The target is PBS lyase from Archangiaceae.

Target sequence: MASTCALAALLLTGSSHLGTASAALMPPSSPSAPQPHGSLHEEILRLLDSPDAIPRESDWARLGPEALSELLGIVTHPSSPEPQRSRAVAALAVVAHPEASRRLQEMLRSPVSSVRAAATLALGRRSGLEAVPVLAPLLADPNEQVRATAAQTLGRMGGAEVRKALEERLPLEESLAVREAIQQGLSYVEP

Starting minibinder sequence: MSEREKRLYERAVKILEKNGIELTPEDREDIIKIVKVFDKLGLDDDHFPDLLFNGWWIITYKR

The predicted pose of the binder on its target:
């Protein structure tokens, strides 16, 4: 029925720091478990729980539009660990839902700087050059990580408007990290 | 590069190769760029895998 059985696999996601997610943490269990597939929520947690793994666009795109509400829940939940929250924002770059771009734009104004930085990257990747007007103001964000992320993201997107914005920001920027990011962004933008 | 930058670079290469990525000379130059910004931000090394992950998406955006 619509109610799912409690899944033992969910417990493994809570133990991700153990790294050995296999037999050492659980009693040997029969492969006769009713379904090896977890719920959408469990699949999303599995994808987010791999800190050294590079996400593949196909993995996220296959989850369909229902993934948006699950990811938003993780982003907004007060108890979400920061790395999980940031990865959930990053996944919005590729989730197959028409509202993802609007939600990312809203996250550019989050009080949490790591959310603003992740949203900057995700929106740039998702929307490309269309995001430049919304992302360019983030070159003046009070947080240096957000400014550096904006410079790198804009630079990779390219275009004459990006080159101008980066060139104008560089003399104003006092952070060595952000100045480096601006120079790197300029190196991606062809004259 | 500083000693911290060299260590972070080696860690980045290990992470990407663990994920089955064969790194070109262009990839290696871009990884150095990621490492330099991360090092200047002064964040704890525990934040590096996530910034590398995000940087790798930027690197591969137009490829």
């Amino acid at each position: 029925m619509a109610s799912t059985c409690a899944l033992a696999a969910l417990l493994l996601t809570g133990s991700s720091h153990l790294g050995t997610a296999s037999a050492a943490l659980m009693p040997p269990s029969s492969p006769s478990a009713p379904q090896p597939h977890g719920s959408l929520h469990e699949e999303i947690l599995r994808l987010l729980d791999s800190p050294d793994a590079i996400p593949r666009e196909s993995d996220w795109a296959r989850l369909g539009p229902e993934a948006l509400s699950e990811l938003l829940g993780i982003v907004t939940h007060p108890s979400s660990p920061e790395p999980q929250r940031s990865r959930a924002v990053a996944a919005l770059a590729v989730v197959a839902h028409p509202e993802a771009s609007r939600r990312l734009q809203e996250m550019l104004r989050s009080p949490v700087s790591s959310v603003r930085a992740a949203a900057t990257l995700a929106l740039g990747r998702r929307s490309g050059l269309e995001a430049v007007p919304v992302l360019a103001p983030l070159l003046a964000d009070p947080n240096e990580q957000v400014r550096a992320t904006a410079a790198q993201t804009l630079g990779r997107m390219g275009g004459a408007e990006v080159r101008k914005a980066l060139e104008e920001r560089l003399p104003l920027e006092e952070s060595l990290a952000v100045r480096e990011a601006i120079q790197q962004g300029l190196s991606y933008v062809e004259p | 590069m500083s000693e911290r930058e060299k260590r972070l670079y080696e860690r980045a290469v290990k992470i990407l190769e663990k994920n089955g990525i064969e790194l070109t000379p262009e990839d290696r130059e871009d990884i150095i760029k990621i490492v330099k910004v991360f090092d200047k931000l002064g964040l704890d090394d525990d934040h590096f895998p996530d910034l590398l992950f995000n940087g790798w998406w930027i690197i591969t955006y137009k490829r």

All structures and binding outcomes here are computer predictions, not measurements.

## Trial 1: positions 18, 33 and 59

The starting binder takes K to R at positions 18 and 33, and I to V at position 59. K18 has no steady contact, K33 hydrogen-bonds to target Q184 and S187, and I59's backbone bonds to target R156. Should this be considered a gain-of-binding variant?

Yes, predicted binding rises sharply, and it becomes the running best. R18 forms a salt bridge with target D52, R33 only rests against Q184, and V59 grazes R156. The binder shifts, pairing its D30 with R156. The new charge pairs may help, but no single substitution can be credited.

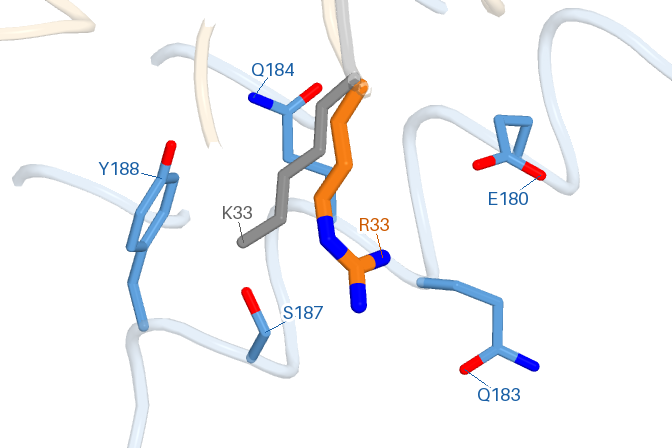
K to R at position 33 near target Q184 and S187, with the old side chain gray, the new one orange and target residues blue. Only one of the repeated predictions is pictured each time, with dashes for its possible hydrogen bonds; a bond that most other predictions lack is treated as absent in the text.

## Trial 2: positions 37 and 58

Suppose the running best acquires V to I at position 37 and I to Q at position 58. V37 touches target E180 and A181; I58 touches L121, Q152, R156 and Y188, and its backbone bonds to R156. Which way would binding move?

Steeply downward, the prediction says, so neither is kept. I37 adds target Q184, but Q58 trades all the old contacts for R125 as the binder moves. Losing a well-packed hydrophobic side chain is the likelier cause.

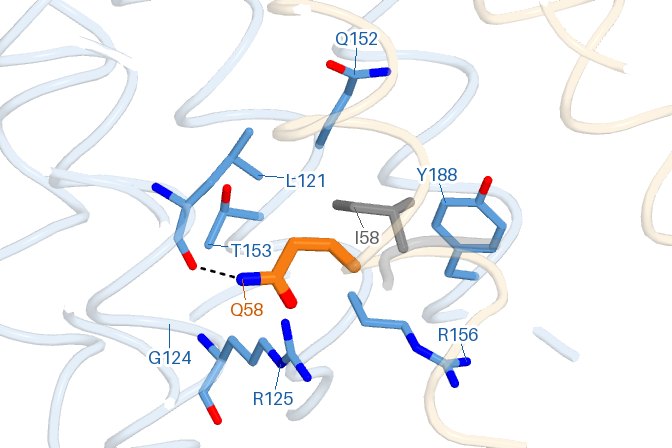
I to Q at position 58, with target L121, R125, Q152, R156 and Y188.

## Trial 3: positions 37 and 50

V to I at position 37 now comes with D to M at position 50. V37 lies against target E180 and A181, while D50 touches P83 and forms a salt bridge with R87. Is it true that the pair would impair recognition?

Not true; predicted recognition improves, and both join the running best. The binder repositions, I37 adds target A177, and M50 settles on A117, A118 and L121. Covering this nonpolar patch may be worth more than the salt bridge.

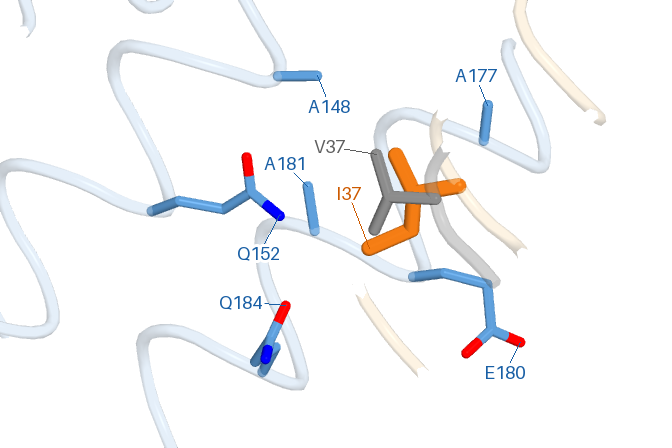
V to I at position 37, with target A177, E180 and A181.

## Trial 4: positions 54 and 57

The substitutions are N to L at position 54 and W to F at position 57. N54 touches target L121 and hydrogen-bonds to Q152; W57 contacts L121, G124, R125, T153 and R156. True or false: they make a weaker binder?

False, the binder is predicted to be stronger, and both are carried forward. L54 lies against target L121 and Q152, and F57 keeps all of tryptophan's partners. Leucine plausibly suits the greasy L121 better than an amide does, though the two effects cannot be separated.

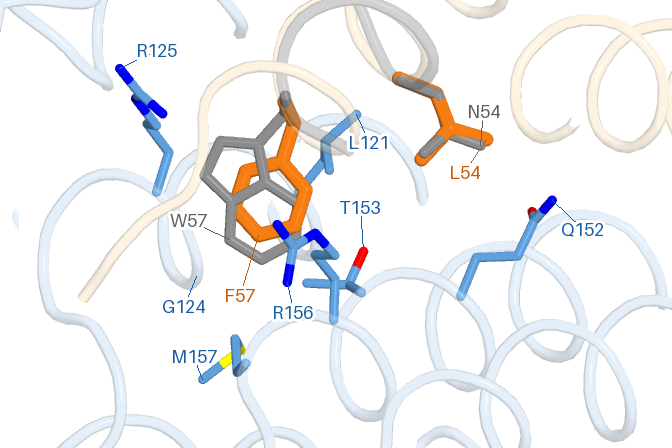
W to F at position 57 and N to L at position 54, with target L121, R125, Q152 and R156.

## Trial 5: positions 33 and 37

Next come R to K at position 33 and I to T at position 37. R33 touches target Q184 and hydrogen-bonds to S187; I37 covers E180 and A181. Does this compromise recognition?

No, predicted recognition is essentially unaffected, and the running best stands. K33 keeps only Q184, and T37 touches A177 instead of its old partners. Neither the S187 bond nor isoleucine's bulk seems essential.

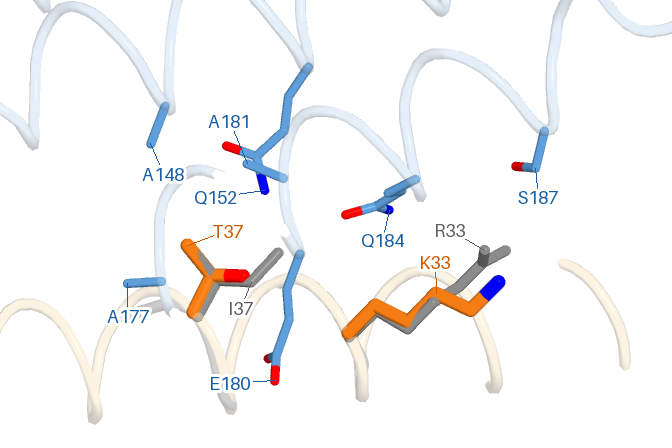
I to T at position 37 and R to K at position 33, with target A177, E180, A181, Q184 and S187.

## Trial 6: positions 18, 33 and 37

This trial restores starting residues: R to K at positions 18 and 33, and I to V at position 37. R18 pairs with target D52, R33 contacts Q184 and S187, and I37 meets E180 and A181. Should it count as a gain of binding?

No, the prediction is neutral, and nothing is adopted. K18 and V37 keep the same partners, while K33 loses S187. This hints that the earlier gains owe more to the accompanying substitutions or to repositioning.

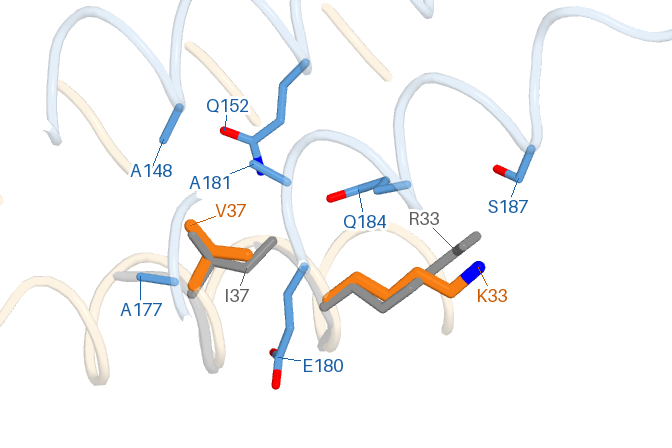
I to V at position 37 and R to K at position 33, with target E180, A181, Q184 and S187.

## Trial 7: positions 19, 54 and 61

Imagine N to P at position 19, L to Q at position 54 and Y to R at position 61. N19 touches target I54 and hydrogen-bonds to R56, L54 meets L121 and Q152, and Y61 spans G128, R156 and M157, bonding to R156 through its backbone. Where would binding go?

Downward, most likely, so the running best stays. P19 has no lasting contact, Q54 keeps its partners but is polar, and R61 only touches target R156, a like charge. Any of these could contribute.

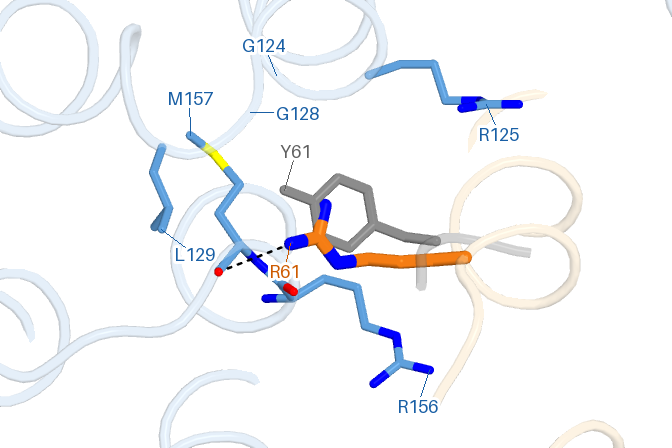
Y to R at position 61, with target G128, R156 and M157.

## Trial 8: positions 34 and 50

Consider I to H at position 34 and M to I at position 50. I34 brushes target Q152 and Q184, and M50 rests on A117 and A118. Would it be true to say that recognition suffers?

True, predicted recognition is severely impaired, and both are dropped. H34 hydrogen-bonds to target Q152, Q184 and Y188, but the binder shifts and I50 finds no stable partner. Making room for histidine may displace the helices, or branched isoleucine may fit poorly.

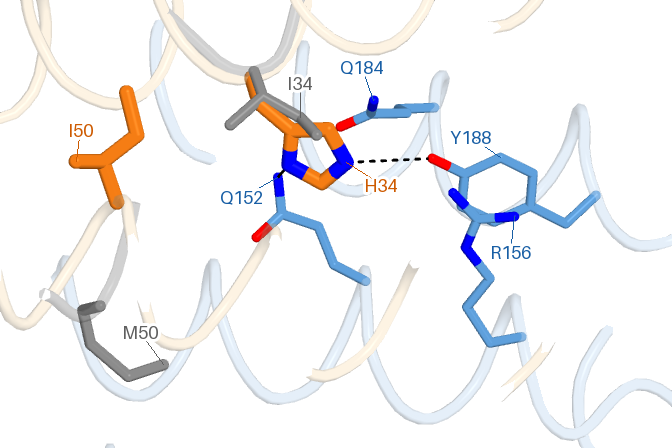
M to I at position 50 and I to H at position 34, with target Q152, Q184 and Y188 and the old binder laid onto the new pose.

## Trial 9: positions 33 and 50

R to K at position 33 accompanies M to T at position 50. R33 contacts target Q184 and S187, and M50 contacts A117 and A118. True or false: binding weakens?

False; predicted binding barely shifts, and the running best is unchanged. K33 keeps Q184, and T50 only skims its surroundings. Methionine's packing looks dispensable, so trial 3 may have benefited more from removing aspartate.

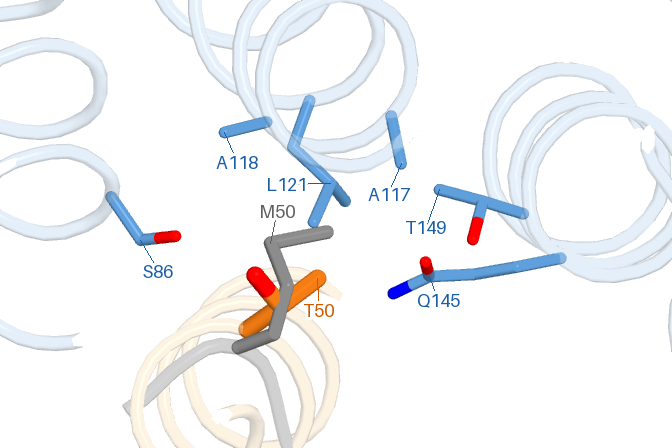
M to T at position 50, with target S86, A117, A118, L121 and Q145.

## Trial 10: positions 30, 40 and 54

The binder takes D to E at position 30, K to F at position 40 and L to V at position 54. D30 hydrogen-bonds to target Q184 and Y188, K40 lies along L176, A177 and E180, and L54 touches L121 and Q152. Is recognition compromised?

Yes, badly, according to the prediction, and none is kept. In a shifted pose, E30 exchanges its hydrogen bonds for a salt bridge with target R156, F40 loses E180, and V54 loses Q152. The new bridge apparently cannot offset these losses.

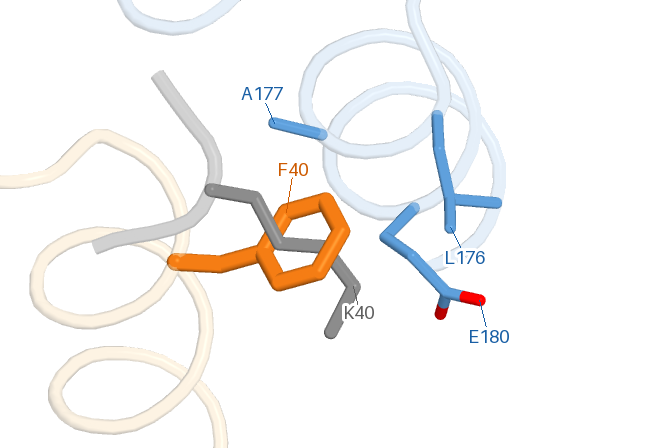
K to F at position 40, with target L176, A177 and E180.

## Trial 11: positions 19, 41 and 58

Here the substitutions are N to L at position 19, L to I at position 41 and I to N at position 58. N19 contacts target I54 and R56, L41 touches E144, Q145 and A177, and I58 meets R156 and Y188. Is this a gain-of-binding variant?

No, it loses much of its predicted binding and is set aside. L19 touches target D52, I54 and R56 without a hydrogen bond, and I41 loses Q145. N58 keeps R156 and bonds to Y188, yet a polar residue here again accompanies a large drop, suggesting that hydrophobic packing matters more.

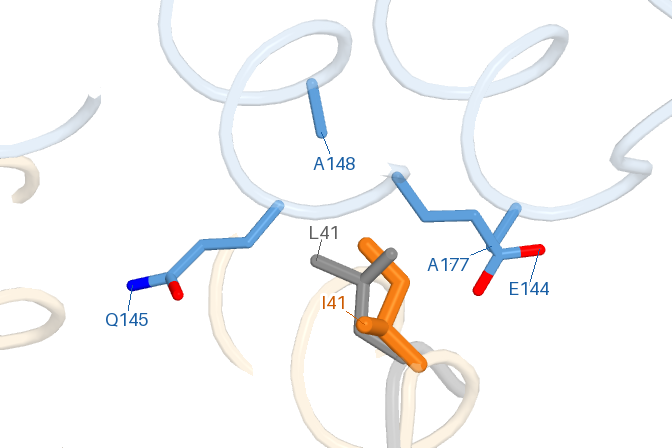
L to I at position 41, with target E144, Q145 and A177.

## Trial 12: positions 49 and 52

Suppose the running best gains P to V at position 49 and L to F at position 52. P49 sits against target P83 and R87, and L52 against target I54. In which direction would binding move?

Far downward, by the prediction, so both are discarded. The binder moves, leaving V49 in faint contact with R87 and F52 with A53 and I54. Both remain nonpolar, so shape is the probable problem.

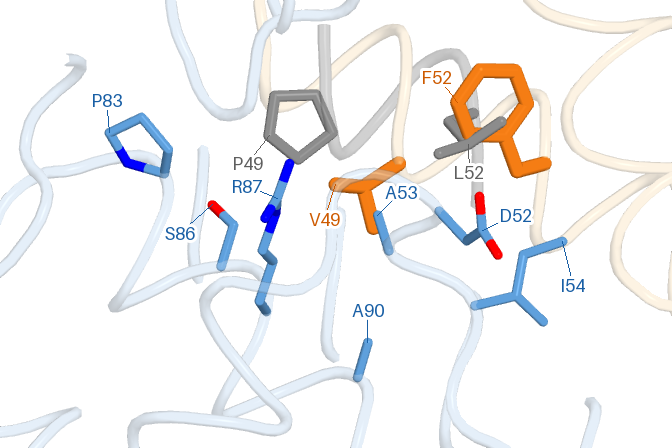
P to V at position 49 and L to F at position 52, with target A53, I54, P83 and R87.

## Trial 13: positions 33, 43 and 61

Take R to Q at position 33, L to E at position 43 and Y to R at position 61. R33 contacts target Q184 and S187, L43 touches Q145, and Y61 covers G128, R156 and M157. Is it true that these impair recognition?

True, predicted recognition declines, and the running best holds. Q33 hardly reaches Q184, E43 keeps Q145, and R61 retains only R156. The echo of trial 7 casts suspicion on losing the tyrosine, without isolating it.

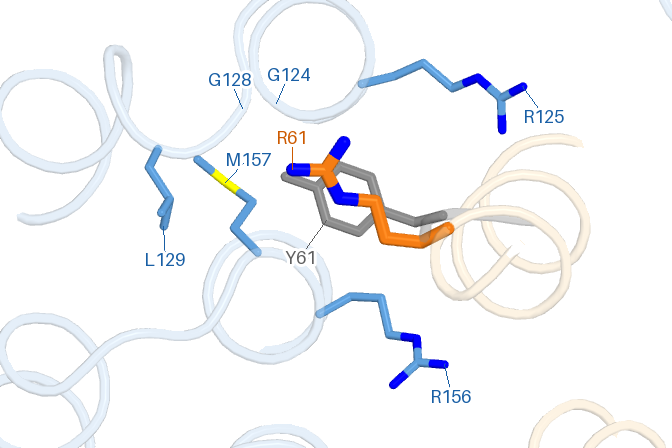
Y to R at position 61, with target G128, R156 and M157.

## Trial 14: positions 50 and 62

This pair is M to H at position 50 and K to P at position 62. M50 touches target A117 and A118, while K62 has no regular partner. True or false: the binder becomes weaker?

False; modelled binding stays about level, and neither is adopted. H50 contacts target A117 and L121 and hydrogen-bonds to T149, while P62 grazes R156. Position 50 appears to accept several uncharged side chains.

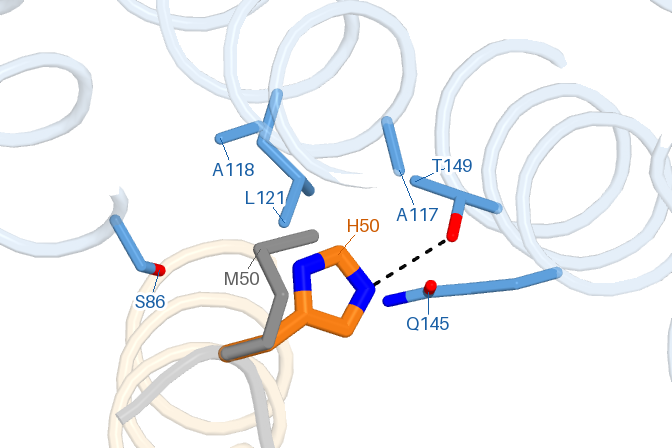
M to H at position 50, with target A117, L121 and T149.

## Trial 15: positions 15, 58 and 61

Now come I to L at position 15, I to R at position 58 and Y to D at position 61. I15 touches target D52, I58 meets R156 and Y188, and Y61 spans G128, R156 and M157. Do they compromise recognition?

Yes, predicted recognition falls steeply, and none is retained. The binder shifts: L15 adds target I54, R58 keeps only Y188, and D61 forms a salt bridge with R125. Both 58 and 61 let go of R156, a plausible cause.

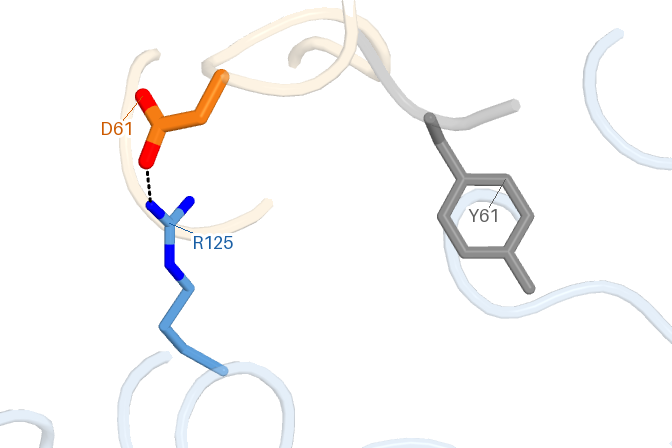
Y to D at position 61, with target R125 and the old binder laid onto the new pose.

## Trial 16: positions 33 and 56

R to K at position 33 is paired with W to D at position 56. R33 contacts target Q184 and S187, and W56 lies against target I54, P55 and R125. Should we expect a gain of binding?

No, the computed effect is neutral, so the running best remains. K33 keeps Q184, while D56 still touches I54 and forms salt bridges with target R56 and R125. These may compensate for the missing ring.

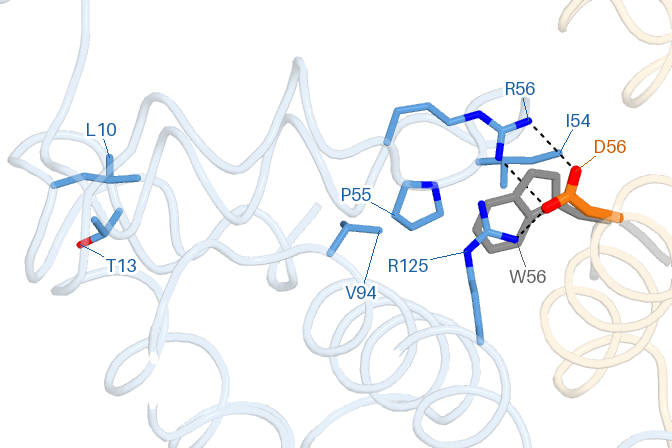
W to D at position 56, with target I54, P55, R56 and R125.

## Trial 17: positions 19 and 22

Imagine N to Q at position 19 and E to L at position 22. N19 touches target I54 and hydrogen-bonds to R56, while E22 makes no steady contact. Which way would binding go?

Probably nowhere; the prediction stays flat, and neither is kept. Q19 preserves both contacts and L22 stays unengaged. The binder's R18 loses its salt bridge to target D52, which suggests that bridge is dispensable.

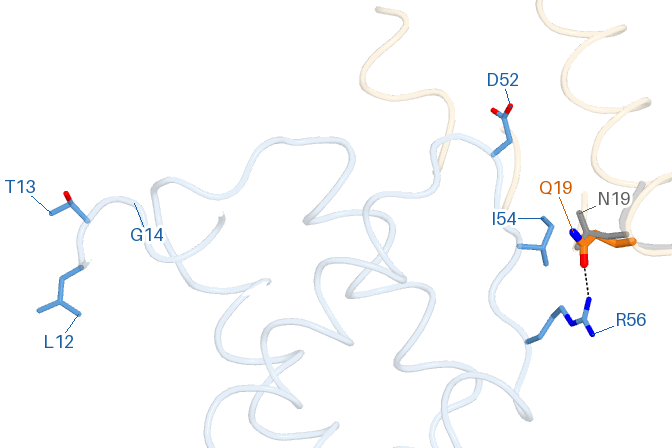
N to Q at position 19, with target D52, I54 and R56.

## What this target wants

The best design overall comes from trial 4. It carries R18, R33, I37, M50, L54, F57 and V59, has a confidently modelled interface, and is predicted to bind far better than the start.

Final sequence: MSEREKRLYERAVKILERNGIELTPEDREDIIRIVKIFDKLGLDDDHFPMLLFLGWFIVTYKR

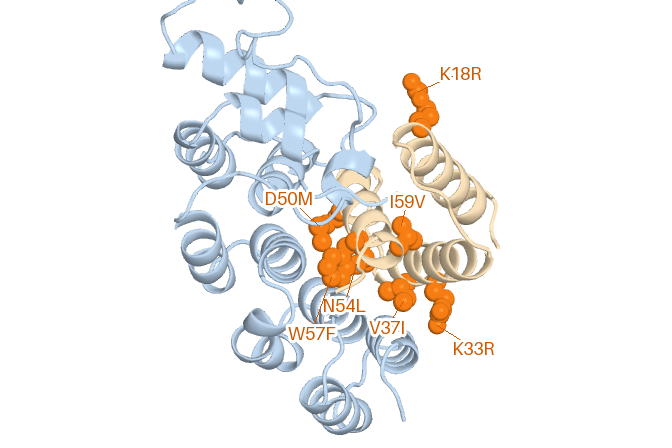
The final complex, with the target pale blue, the binder pale orange and side chains that differ from the start as orange spheres.

The predictions favor a largely hydrophobic third helix: binder F53, L54 and F57 around target L121, with I58 against R156 and Y188 and Y61 over G128, R156 and M157. They also favor keeping binder P49 by target P83 and R87, and L52 by target I54. On the second helix, binder D30 supplies hydrogen bonds to Q184 and Y188, while K40 and L41 cover the area around A177.

There is more latitude elsewhere on the binder: R or K at 18 and 33, N or Q at 19, I, V or T at 37, M, T or H at 50, and W or D at 56.

Since substitutions always come in groups, the cautions are inferences. The predictions disfavor polar or charged residues at 58, charged replacements for Y61, and Q or V at 54, as well as the pairings H34 with I50 and V49 with F52. Above all, they favor preserving close packing over trading it for an extra hydrogen bond or salt bridge.